Q: Which surface of the target does this nanobody cover? The target is an N-acetyltransferase domain-containing protein from Bacteria, and residues are counted in order along each chain.
Target sequence: MALRFEEKAPSPQEFCDLRVKAGLSAKSLEAATIALPNSLYGVSVREGSALIAMGRVVGDGACNFEVVDIAVDPAYQGQGLGRAVMAYIDDYLGSVALPGSYVSMIADQPAFYEKLGYRLVAPASQGMTKAFTPRS
Starting nanobody: QVQLQESGGGLVQAGGSLRLSCAASGTDISRYAMGWYRQAPGKQREWVAGIFRSGWTLYADFVKGRFTISRDNAKNTVFLQMNSLKPEDTAVYYCNRDAVDEDGNRIPWGKGTQVTVSS

The two are predicted to dock like this:
């Protein structure tokens, strides 16, 4: 496997495609086109030109960071790529975090992130969600 | 002057071992995940292994179990211990940061170090 690592968010189309391949909820191409240039940090893993894993950090660059869009192509799972993506993200966060910086995520597999030093903060703090349906 | 200098290559019989070193100057490699790459004649340069600032490591499938990447940040140096060498490991070996930056840039490549594995 000829892996190539880039500290850059993927293109909007590649991002949308990998989310769906990895079983994550779809994002519209319009939303992705707006979102990706606003990333604080991005990482892309490629085999040749194909995007096979990714991750992003969003936030204000100082007080609040959120790790989002961690995805690995199912055909490439079990090879440490999710860990590699998080290693790049942790290296970035370690280089930019300041006293009082808060880093969070909504984890689909908490045990994976706990091995990387992230901790579940419930019940002291809990994730909350609300759906906002766009009007036509 | 940012420079990477690879060393430790040579001629070795199949099954043998070599230890490669990559000394950096003009940049602090503790800032980066660092990697080893190799290029056989007529082929593209390919990723071999990476080591993160935390010390965590990742290997290409073809070398897992035979090679060990390590770093010594105090010496500004990264290493590749290569065991159980095979003829197909013959290549020029290079170090660099493990990922390109957002502009597609890397540390300027060194000259590399030749590894030749005889059958």
């Amino acid at each position: 496997m000829a892996l190539r690592f880039e500290e850059k968010a993927p293109s909007p189309q590649e991002f949308c495609d990998l989310r769906v391949k990895a079983g994550l909820s779809a994002k519209s191409l319009e939303a992705a086109t707006i979102a990706l240039p606003n990333s604080l940090y991005g990482v892309s893993v490629r085999e040749g030109s194909a995007l096979i894993a990714m991750g992003r950090v969003v936030g204000d660059g100082a007080c609040n960071f959120e790790v989002v869009d961690i995805a690995v192509d199912p055909a490439y799972q079990g090879q440490g790529l999710g860990r590699a993506v998080m290693a790049y993200i942790d290296d970035y966060l370690g280089s930019v975090a300041l006293p009082g910086s808060y880093v969070s995520m909504i984890a689909d597999q908490p045990a994976f992130y706990e091995k990387l030093g992230y901790r579940l903060v419930a019940p002291a703090s809990q994730g909350m969600t609300k759906a906002f349906t766009p009007r036509s | 002057q940012v420079q990477l200098q690879e060393s430790g290559g040579g001629l070795v019989q199949a099954g043998g071992s070599l230890r490669l070193s990559c000394a950096a100057s003009g940049t602090d490699i503790s800032r980066y995940a660092m990697g080893w790459y190799r290029q056989a004649p007529g082929k593209q340069r390919e990723w071999v292994a990476g080591i993160f600032r935390s010390g965590w490591t990742l290997y290409a499938d073809f070398v897992k179990g035979r090679f060990t990447i390590s770093r010594d940040n105090a010496k500004n140096t990264v290493f590749l211990q290569m065991n159980s060498l095979k003829p197909e490991d013959t290549a020029v070996y290079y170090c660099n940061r493990d990922a390109v930056d957002e502009d597609g840039n890397r540390i300027p490549w060194g000259k590399g170090t030749q590894v030749t594995v005889s059958s």

A: It covers a patch with two characters. Target residues L3 to F5 lie in a strand, with E6 in the same strand and E7 and K8 in the loop after it; beside them are G80 and a helical face with R83, A84, A87, Y88 and D91. So greasy and aromatic surface sits next to acidic charge. On the nanobody, W47 in the framework packs on target L3 and F5, F52 in CDR2 packs on A84, A87 and Y88, and R97 in CDR3 forms a salt bridge with E7. The structures and the verdicts on binding are all computed estimates of interface quality; no experiment stands behind them.

Q: Take the starting design as the parent. The first mutant carries L58R in CDR2 and A99D in CDR3. L58 packs on target F5 and G80, and A99 on F5, E6, E7 and Y88. What happens?

A: Predicted binding is much weaker, and the parent stays. The model no longer finds a placement it trusts, so there are no new contacts to read. A likely reason is that both mutations put charge where small or greasy side chains met the target, with D99 also adding a negative charge near E6 and E7. The two cannot be separated.

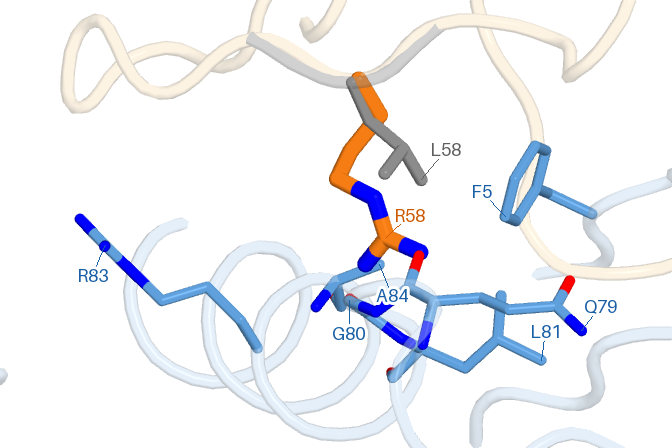
L58R, with the old side chain in gray, the new one in orange and target residues including F5, G80 and A84 in blue, the mutant laid onto the earlier design's pose. Throughout, dashed lines are the polar contacts of just the one model drawn; a bond that most other predictions lack is treated as absent in the text.

Q: The next mutant has V100E and R106Y, both in CDR3. V100 makes backbone hydrogen bonds with target F5 and E7 and packs its side chain on E6, while R106 has no steady contact. Does the pair help?

A: No, the calculation strongly disfavors it, and the parent is kept. The predicted complex loses its defined pose. E100 would bring a negative charge towards E6, a possible cost, but with no reliable contacts and two mutations at once the cause stays open.

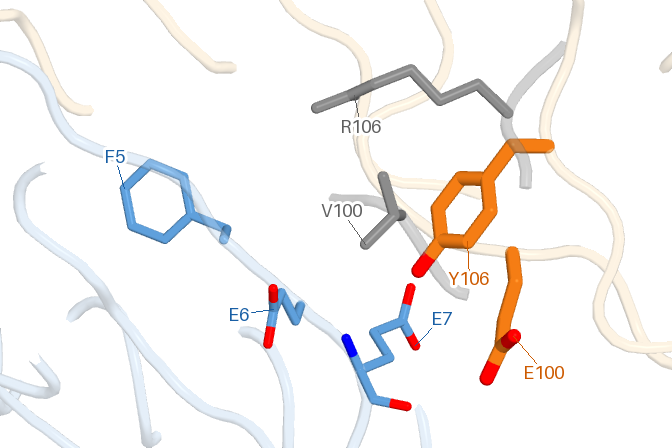
V100E and R106Y near target F5, E6 and E7, the mutant laid onto the earlier design's pose.

Q: Now W56F in CDR2 with E102R in CDR3. W56 packs on target R83, A84 and A87, and E102 only grazes E7 and K8.

A: This mutant is computed to be favorable, and it becomes the new parent. F56 packs on G80, R83 and A84, giving up A87, while R102 still only skims E7 and K8. Perhaps a smaller aromatic ring suits this spot and a positive charge sits better than a negative one near E7, though the pair doesn't show which mutation matters.

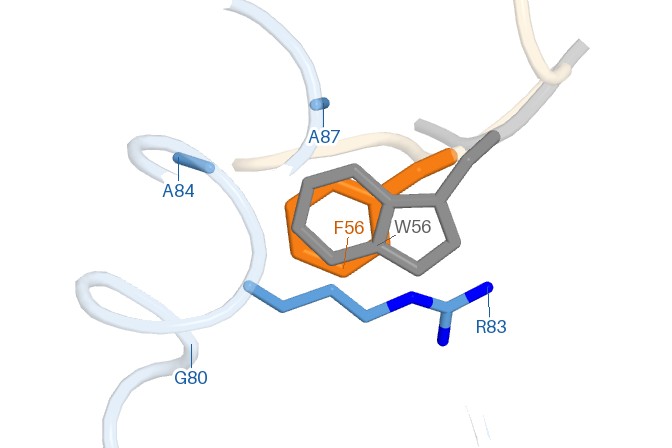
W56F beside target G80, R83, A84 and A87.

Q: From that parent, D101R and R102E shift the charges in CDR3. D101 lightly touches target E7, and R102 touches E7 and K8 just as lightly. How does the mutant fare?

A: It is predicted to destabilize the complex severely, so the parent is unchanged. No trustworthy interface remains. R102E returns a negative charge to the neighborhood of E7, which may hurt, but the starting design also had E102 and kept a defined pose. That residue alone therefore doesn't explain the collapse.

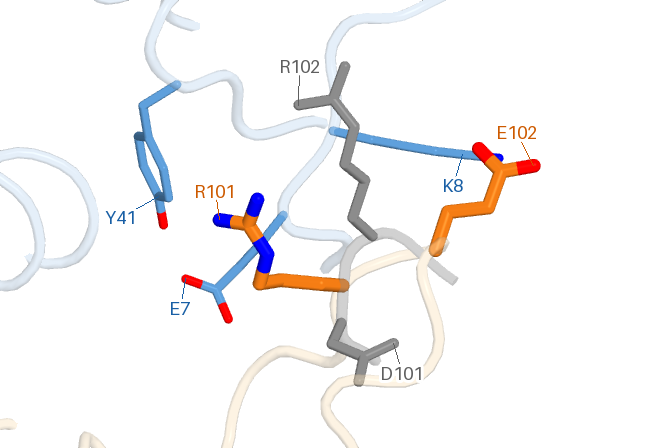
D101R and R102E near target E7, K8 and Y41.

Q: V100E returns, this time with D103Y, also in CDR3. V100 still offers its backbone hydrogen bonds to F5 and E7 and its packing on E6; D103 has no steady contact with the target.

A: Predicted binding is stronger, and this mutant becomes the parent. E100 keeps the backbone hydrogen bonds, while its side chain sits near E6, a like charge. Y103 still touches nothing steadily. These contacts don't explain the gain. They do show that E100 is tolerable here, so the earlier failure can't be pinned on V100E alone.

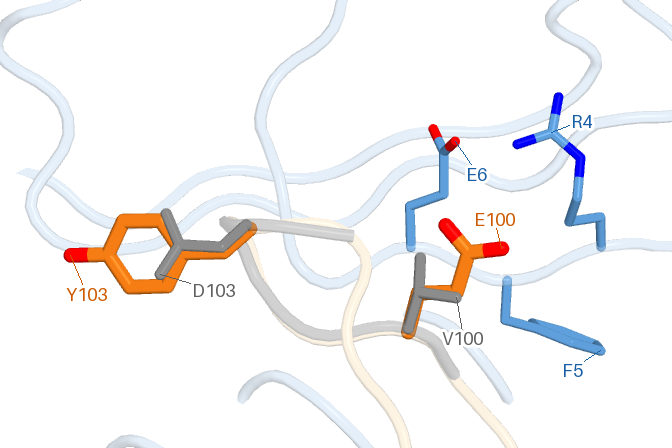
V100E and D103Y near target R4, F5 and E6.

Q: What about R106Y with I107W, at the end of CDR3? Neither R106 nor I107 makes steady contact in the parent.

A: The calculation sees essentially no change, and the parent is retained. Y106 brushes target R4 and F5, and W107 still has no steady contact. Elsewhere E100 gains packing on E6, while F56 loses its packing on G80 and D98 loses its own on F5. Small gains and losses may simply offset each other.

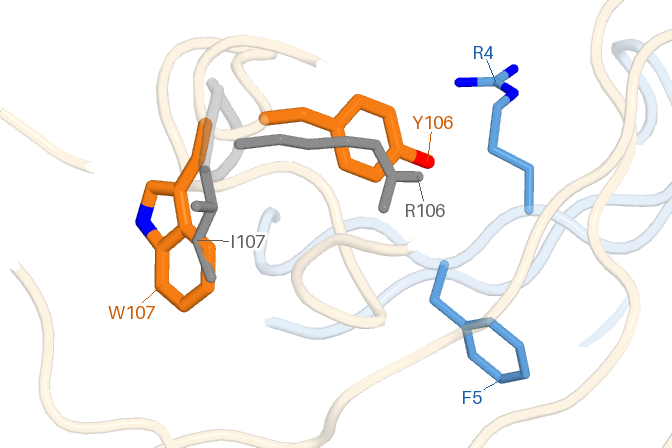
R106Y and I107W near target R4 and F5.

Q: Next, L58T in CDR2 and E100D in CDR3. L58 packs on target F5 and G80; E100 holds backbone hydrogen bonds with F5 and E7, its side chain close to E6.

A: Predicted binding is far weaker, and the parent stands. The pose is no longer dependable. Threonine is smaller and more polar than leucine, so it probably makes a poorer partner for F5. Aspartate keeps the charge of glutamate but is shorter, and its share of the loss is unknown.

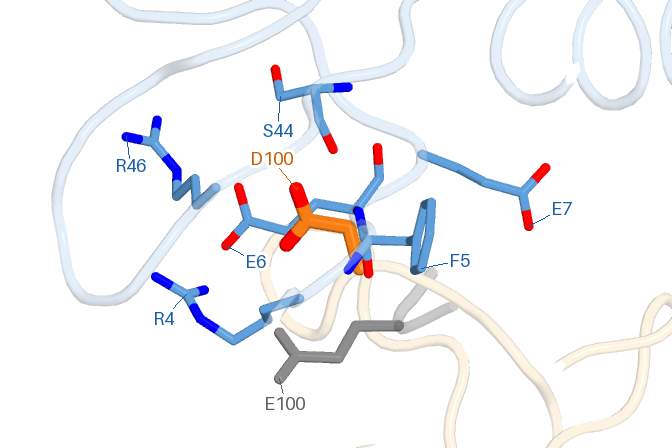
E100D near target residues including R4, F5, E6 and E7, the mutant laid onto the earlier design's pose.

Q: Then F56D and L58I, both in CDR2. F56 packs on target G80, R83 and A84, and L58 on F5 and G80.

A: This one is computed to be highly unfavorable, and the parent does not change. Again the interface can't be modelled with confidence. The plainer suspect is D56, which swaps an aromatic ring for a small charged group, and any attraction to R83 evidently doesn't rescue the pair. I58 is still greasy, so its part is harder to judge.

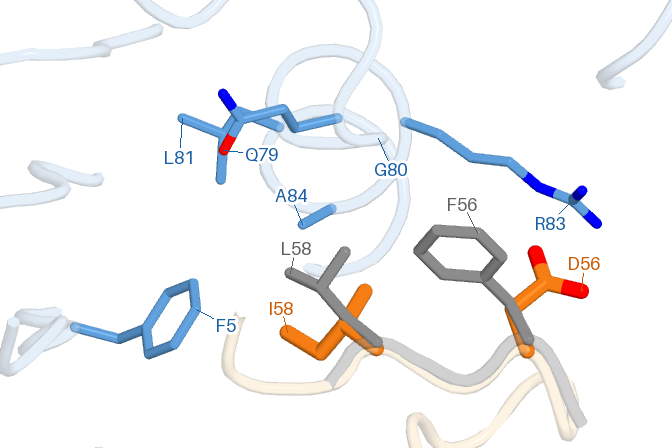
F56D and L58I near target F5, G80, R83 and A84, the mutant laid onto the earlier design's pose.

Q: L58A in CDR2 comes with D98E in CDR3. L58 has the same F5 and G80 packing, while D98 packs on target F5 and hydrogen-bonds to Y88.

A: The mutant is strongly disfavored by the calculation, leaving the parent in place. Neither new residue has a contact that can be relied on. Alanine is nonpolar but much smaller than leucine, so it likely fills less of the space by F5. Glutamate is longer than aspartate and may not keep the Y88 hydrogen bond, but this test can't divide the blame.

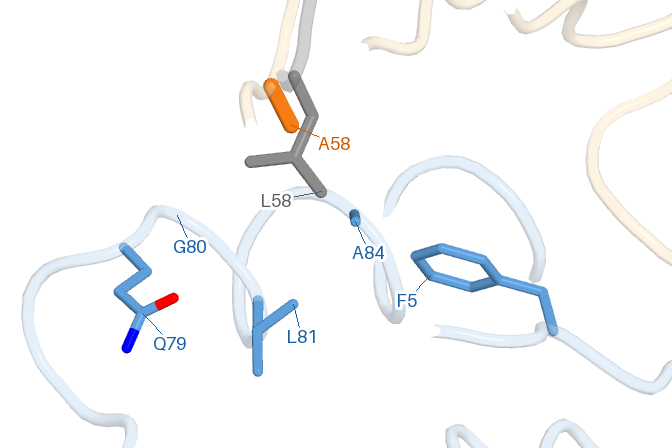
L58A near target F5, G80 and A84.

Q: A33M in CDR1 is paired with R102E in CDR3. A33 packs on target Y88, and R102 grazes E7 and K8.

A: Predicted binding is weaker, though not catastrophically so, and the parent is kept. M33 actually reaches more of the target, packing on A87, Y88 and D91, and E102 skims the same two residues as before. Wider contact is therefore not enough. A negative charge back beside E7 may contribute, but the larger M33 could be at fault too.

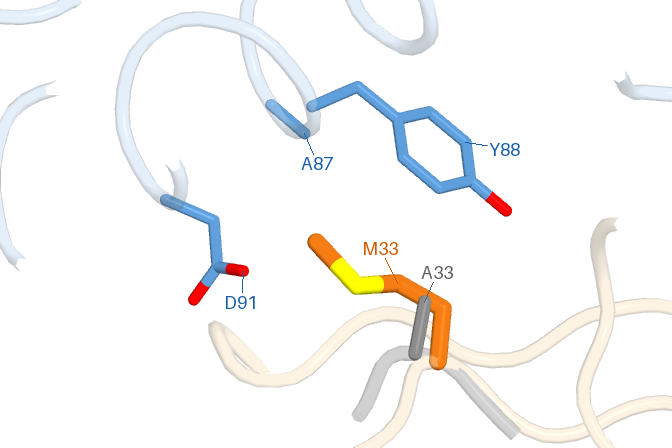
A33M beside target A87, Y88 and D91.

Q: Two tyrosines now go into CDR2: R53Y and F56Y. R53 packs on target D91, and F56 on G80, R83 and A84.

A: They are predicted to destabilize the complex by a wide margin, so the parent remains. Y53 only just reaches D91. Y56 still packs on R83 and A84, and its side chain hydrogen-bonds to the backbone of G80; A99 also gains packing on E6. Since position 56 keeps much of its contact, the loss of a positive charge opposite D91 is the likelier problem, though this isn't isolated.

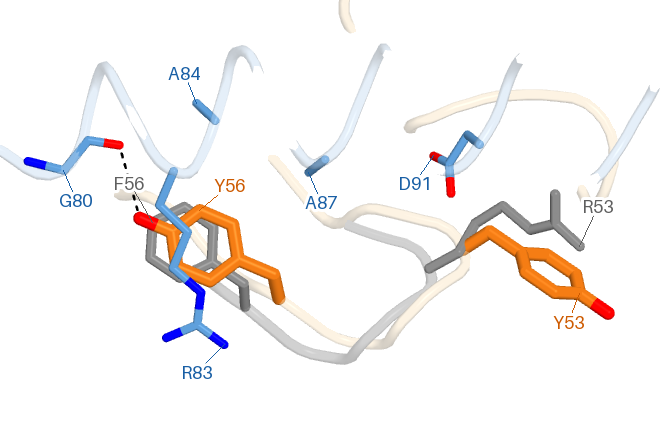
R53Y and F56Y near target G80, R83, A84, A87 and D91.

Q: F56D appears again, now with L58F. The parent's F56 and L58 make the same contacts as before, with G80, R83 and A84 and with F5 and G80.

A: Predicted binding drops sharply, and the parent holds. The model gives no dependable pose. A greasy residue at 58 doesn't offset D56 here, which fits the idea that position 56 needs its aromatic ring. Still, F58 is bulkier than leucine and may add trouble of its own.

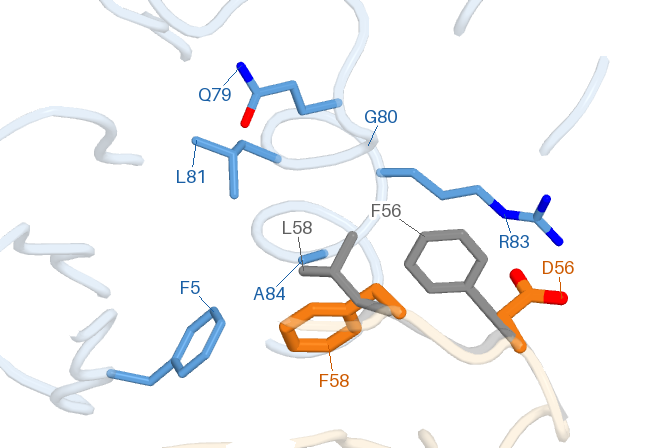
F56D and L58F near target F5, G80, R83 and A84, the mutant laid onto the earlier design's pose.

Q: In CDR3, A99L joins E100R. A99 packs on target F5 and Y88, and E100 has its backbone hydrogen bonds with F5 and E7 beside the like charge of E6.

A: The calculation disfavors this mutant heavily, and the parent carries on. No confident interface survives. Leucine may be too bulky for a place where alanine fits against F5 and Y88. Arginine reverses the charge at 100, and which change does the damage is unclear.

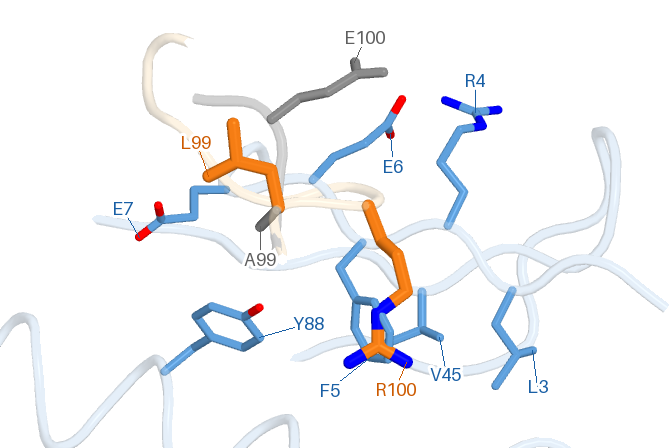
A99L and E100R near target residues including R4, F5, E6 and Y88, the mutant laid onto the earlier design's pose.

Q: Does a longer acid do any better in CDR2? This mutant has F56E with L58V, replacing the packing of F56 on G80, R83 and A84 and that of L58 on F5 and G80.

A: It is computed to be very unfavorable, and the parent stays. E56 does form a salt bridge with target R83, but V58 merely brushes A84. Elsewhere E46 gains packing on A2 and D98 on Y88, while D61 loses M1. The new salt bridge probably doesn't repay the lost aromatic and leucine packing.

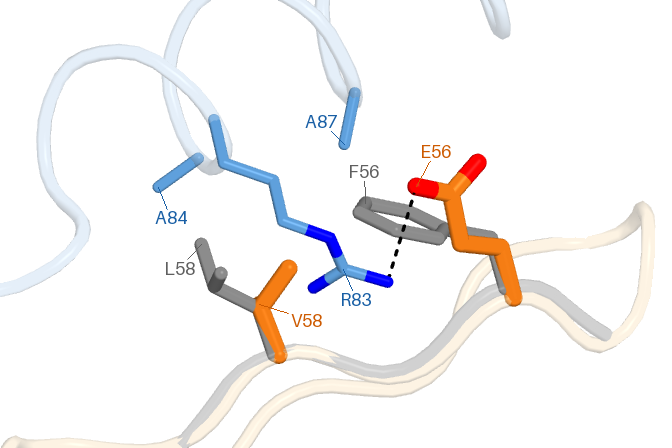
F56E and L58V near target R83, A84 and A87, the old binder laid onto the new pose.

Q: Back in CDR3, D98N is combined with I107W. D98 packs on target F5 and hydrogen-bonds to Y88, and I107 has no steady contact.

A: This pair is predicted to stabilize the complex, and it becomes the parent. N98 keeps both the F5 packing and the Y88 hydrogen bond, A99 gains packing on E7, and W107 still lacks a steady contact. Asparagine is neutral, so it may ease repulsion from the nearby acidic residues at no cost in contacts. W107 can't be ruled out as a contributor.

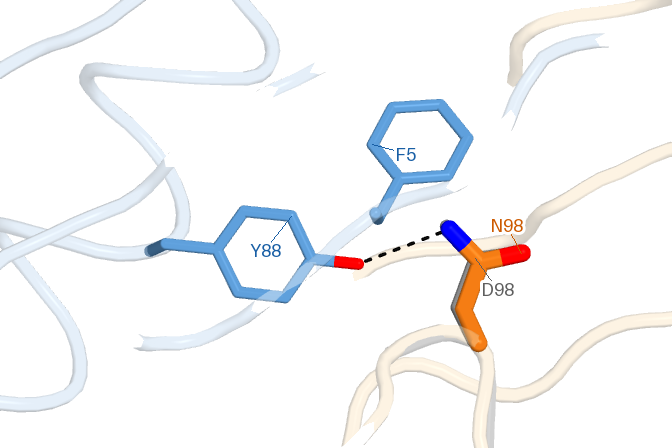
D98N beside target F5 and Y88.

Q: And F56P in CDR2 with R102K in CDR3? F56 packs on target G80, R83 and A84, and R102 touches E7 and K8 lightly.

A: Predicted binding is far weaker, so the parent is not replaced. P56 has no steady contact, while K102 grazes the same residues as R102. R53 also trades its salt bridge with D91 for a side-chain hydrogen bond to that residue's backbone. The likeliest reason is the missing aromatic ring at 56, since K102 keeps the positive charge.

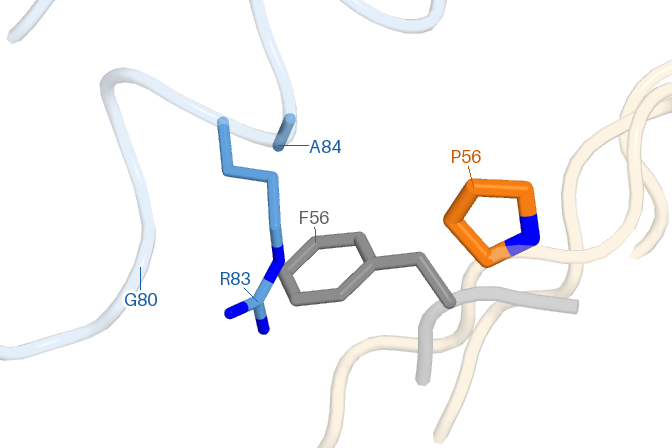
F56P near target G80, R83 and A84.

Q: Which design is best overall, and how does it differ from the start?

A: The best is the parent that carries D98N and I107W, together with the earlier W56F, E102R, V100E and D103Y. Its predicted binding is far stronger than the starting design's. In its modelled interface, E100 pairs with target R4 in a salt bridge, despite its closeness to E6, and R53 does the same with D91.
Final nanobody: QVQLQESGGGLVQAGGSLRLSCAASGTDISRYAMGWYRQAPGKQREWVAGIFRSGFTLYADFVKGRFTISRDNAKNTVFLQMNSLKPEDTAVYYCNRNAEDRYGNRWPWGKGTQVTVSS

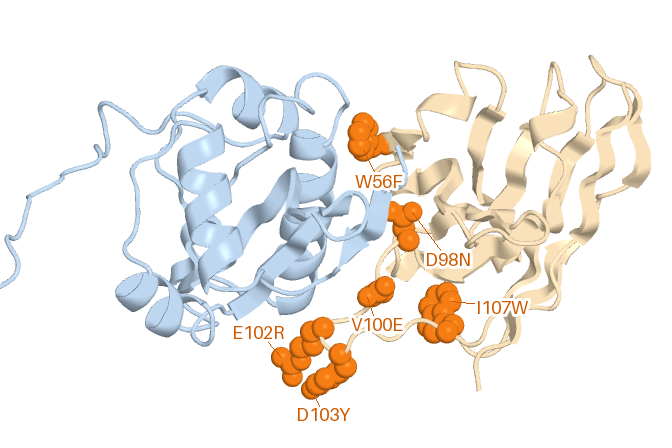
The whole final complex, with the target in pale blue, the binder in pale orange and the side chains that differ from the start as orange spheres.

Q: So what does this target want from a binder?

A: The predictions favor a greasy and aromatic core ringed by well-placed charge. At position 58, leucine packs on F5 and G80, and every mutant that replaces it, whether with a charged, polar, smaller or other greasy residue, fares far worse, though always with a second mutation present. At 56, phenylalanine is the best choice seen; acids and proline go with large losses, and so does tyrosine, although R53Y accompanies it.

Arginine suits 53, opposite D91, and R97 pairs with E7, though R97 is never varied. W47 and F52 also pack on the greasy surface and are likewise untested. Small alanines look right at 33 and 99, where larger or charged replacements come with losses. At 98, the favored side chain is a neutral one that still hydrogen-bonds to Y88. At 100, the backbone bonds to F5 and E7 matter more clearly than the side chain, but glutamate is accepted and can pair with R4. A positive residue at 102 seems preferable near E7, a tentative lesson because it is never tested alone.

What to avoid is charge or lost bulk in the greasy core, and the assumption that one new salt bridge or a few extra contacts will make up for it.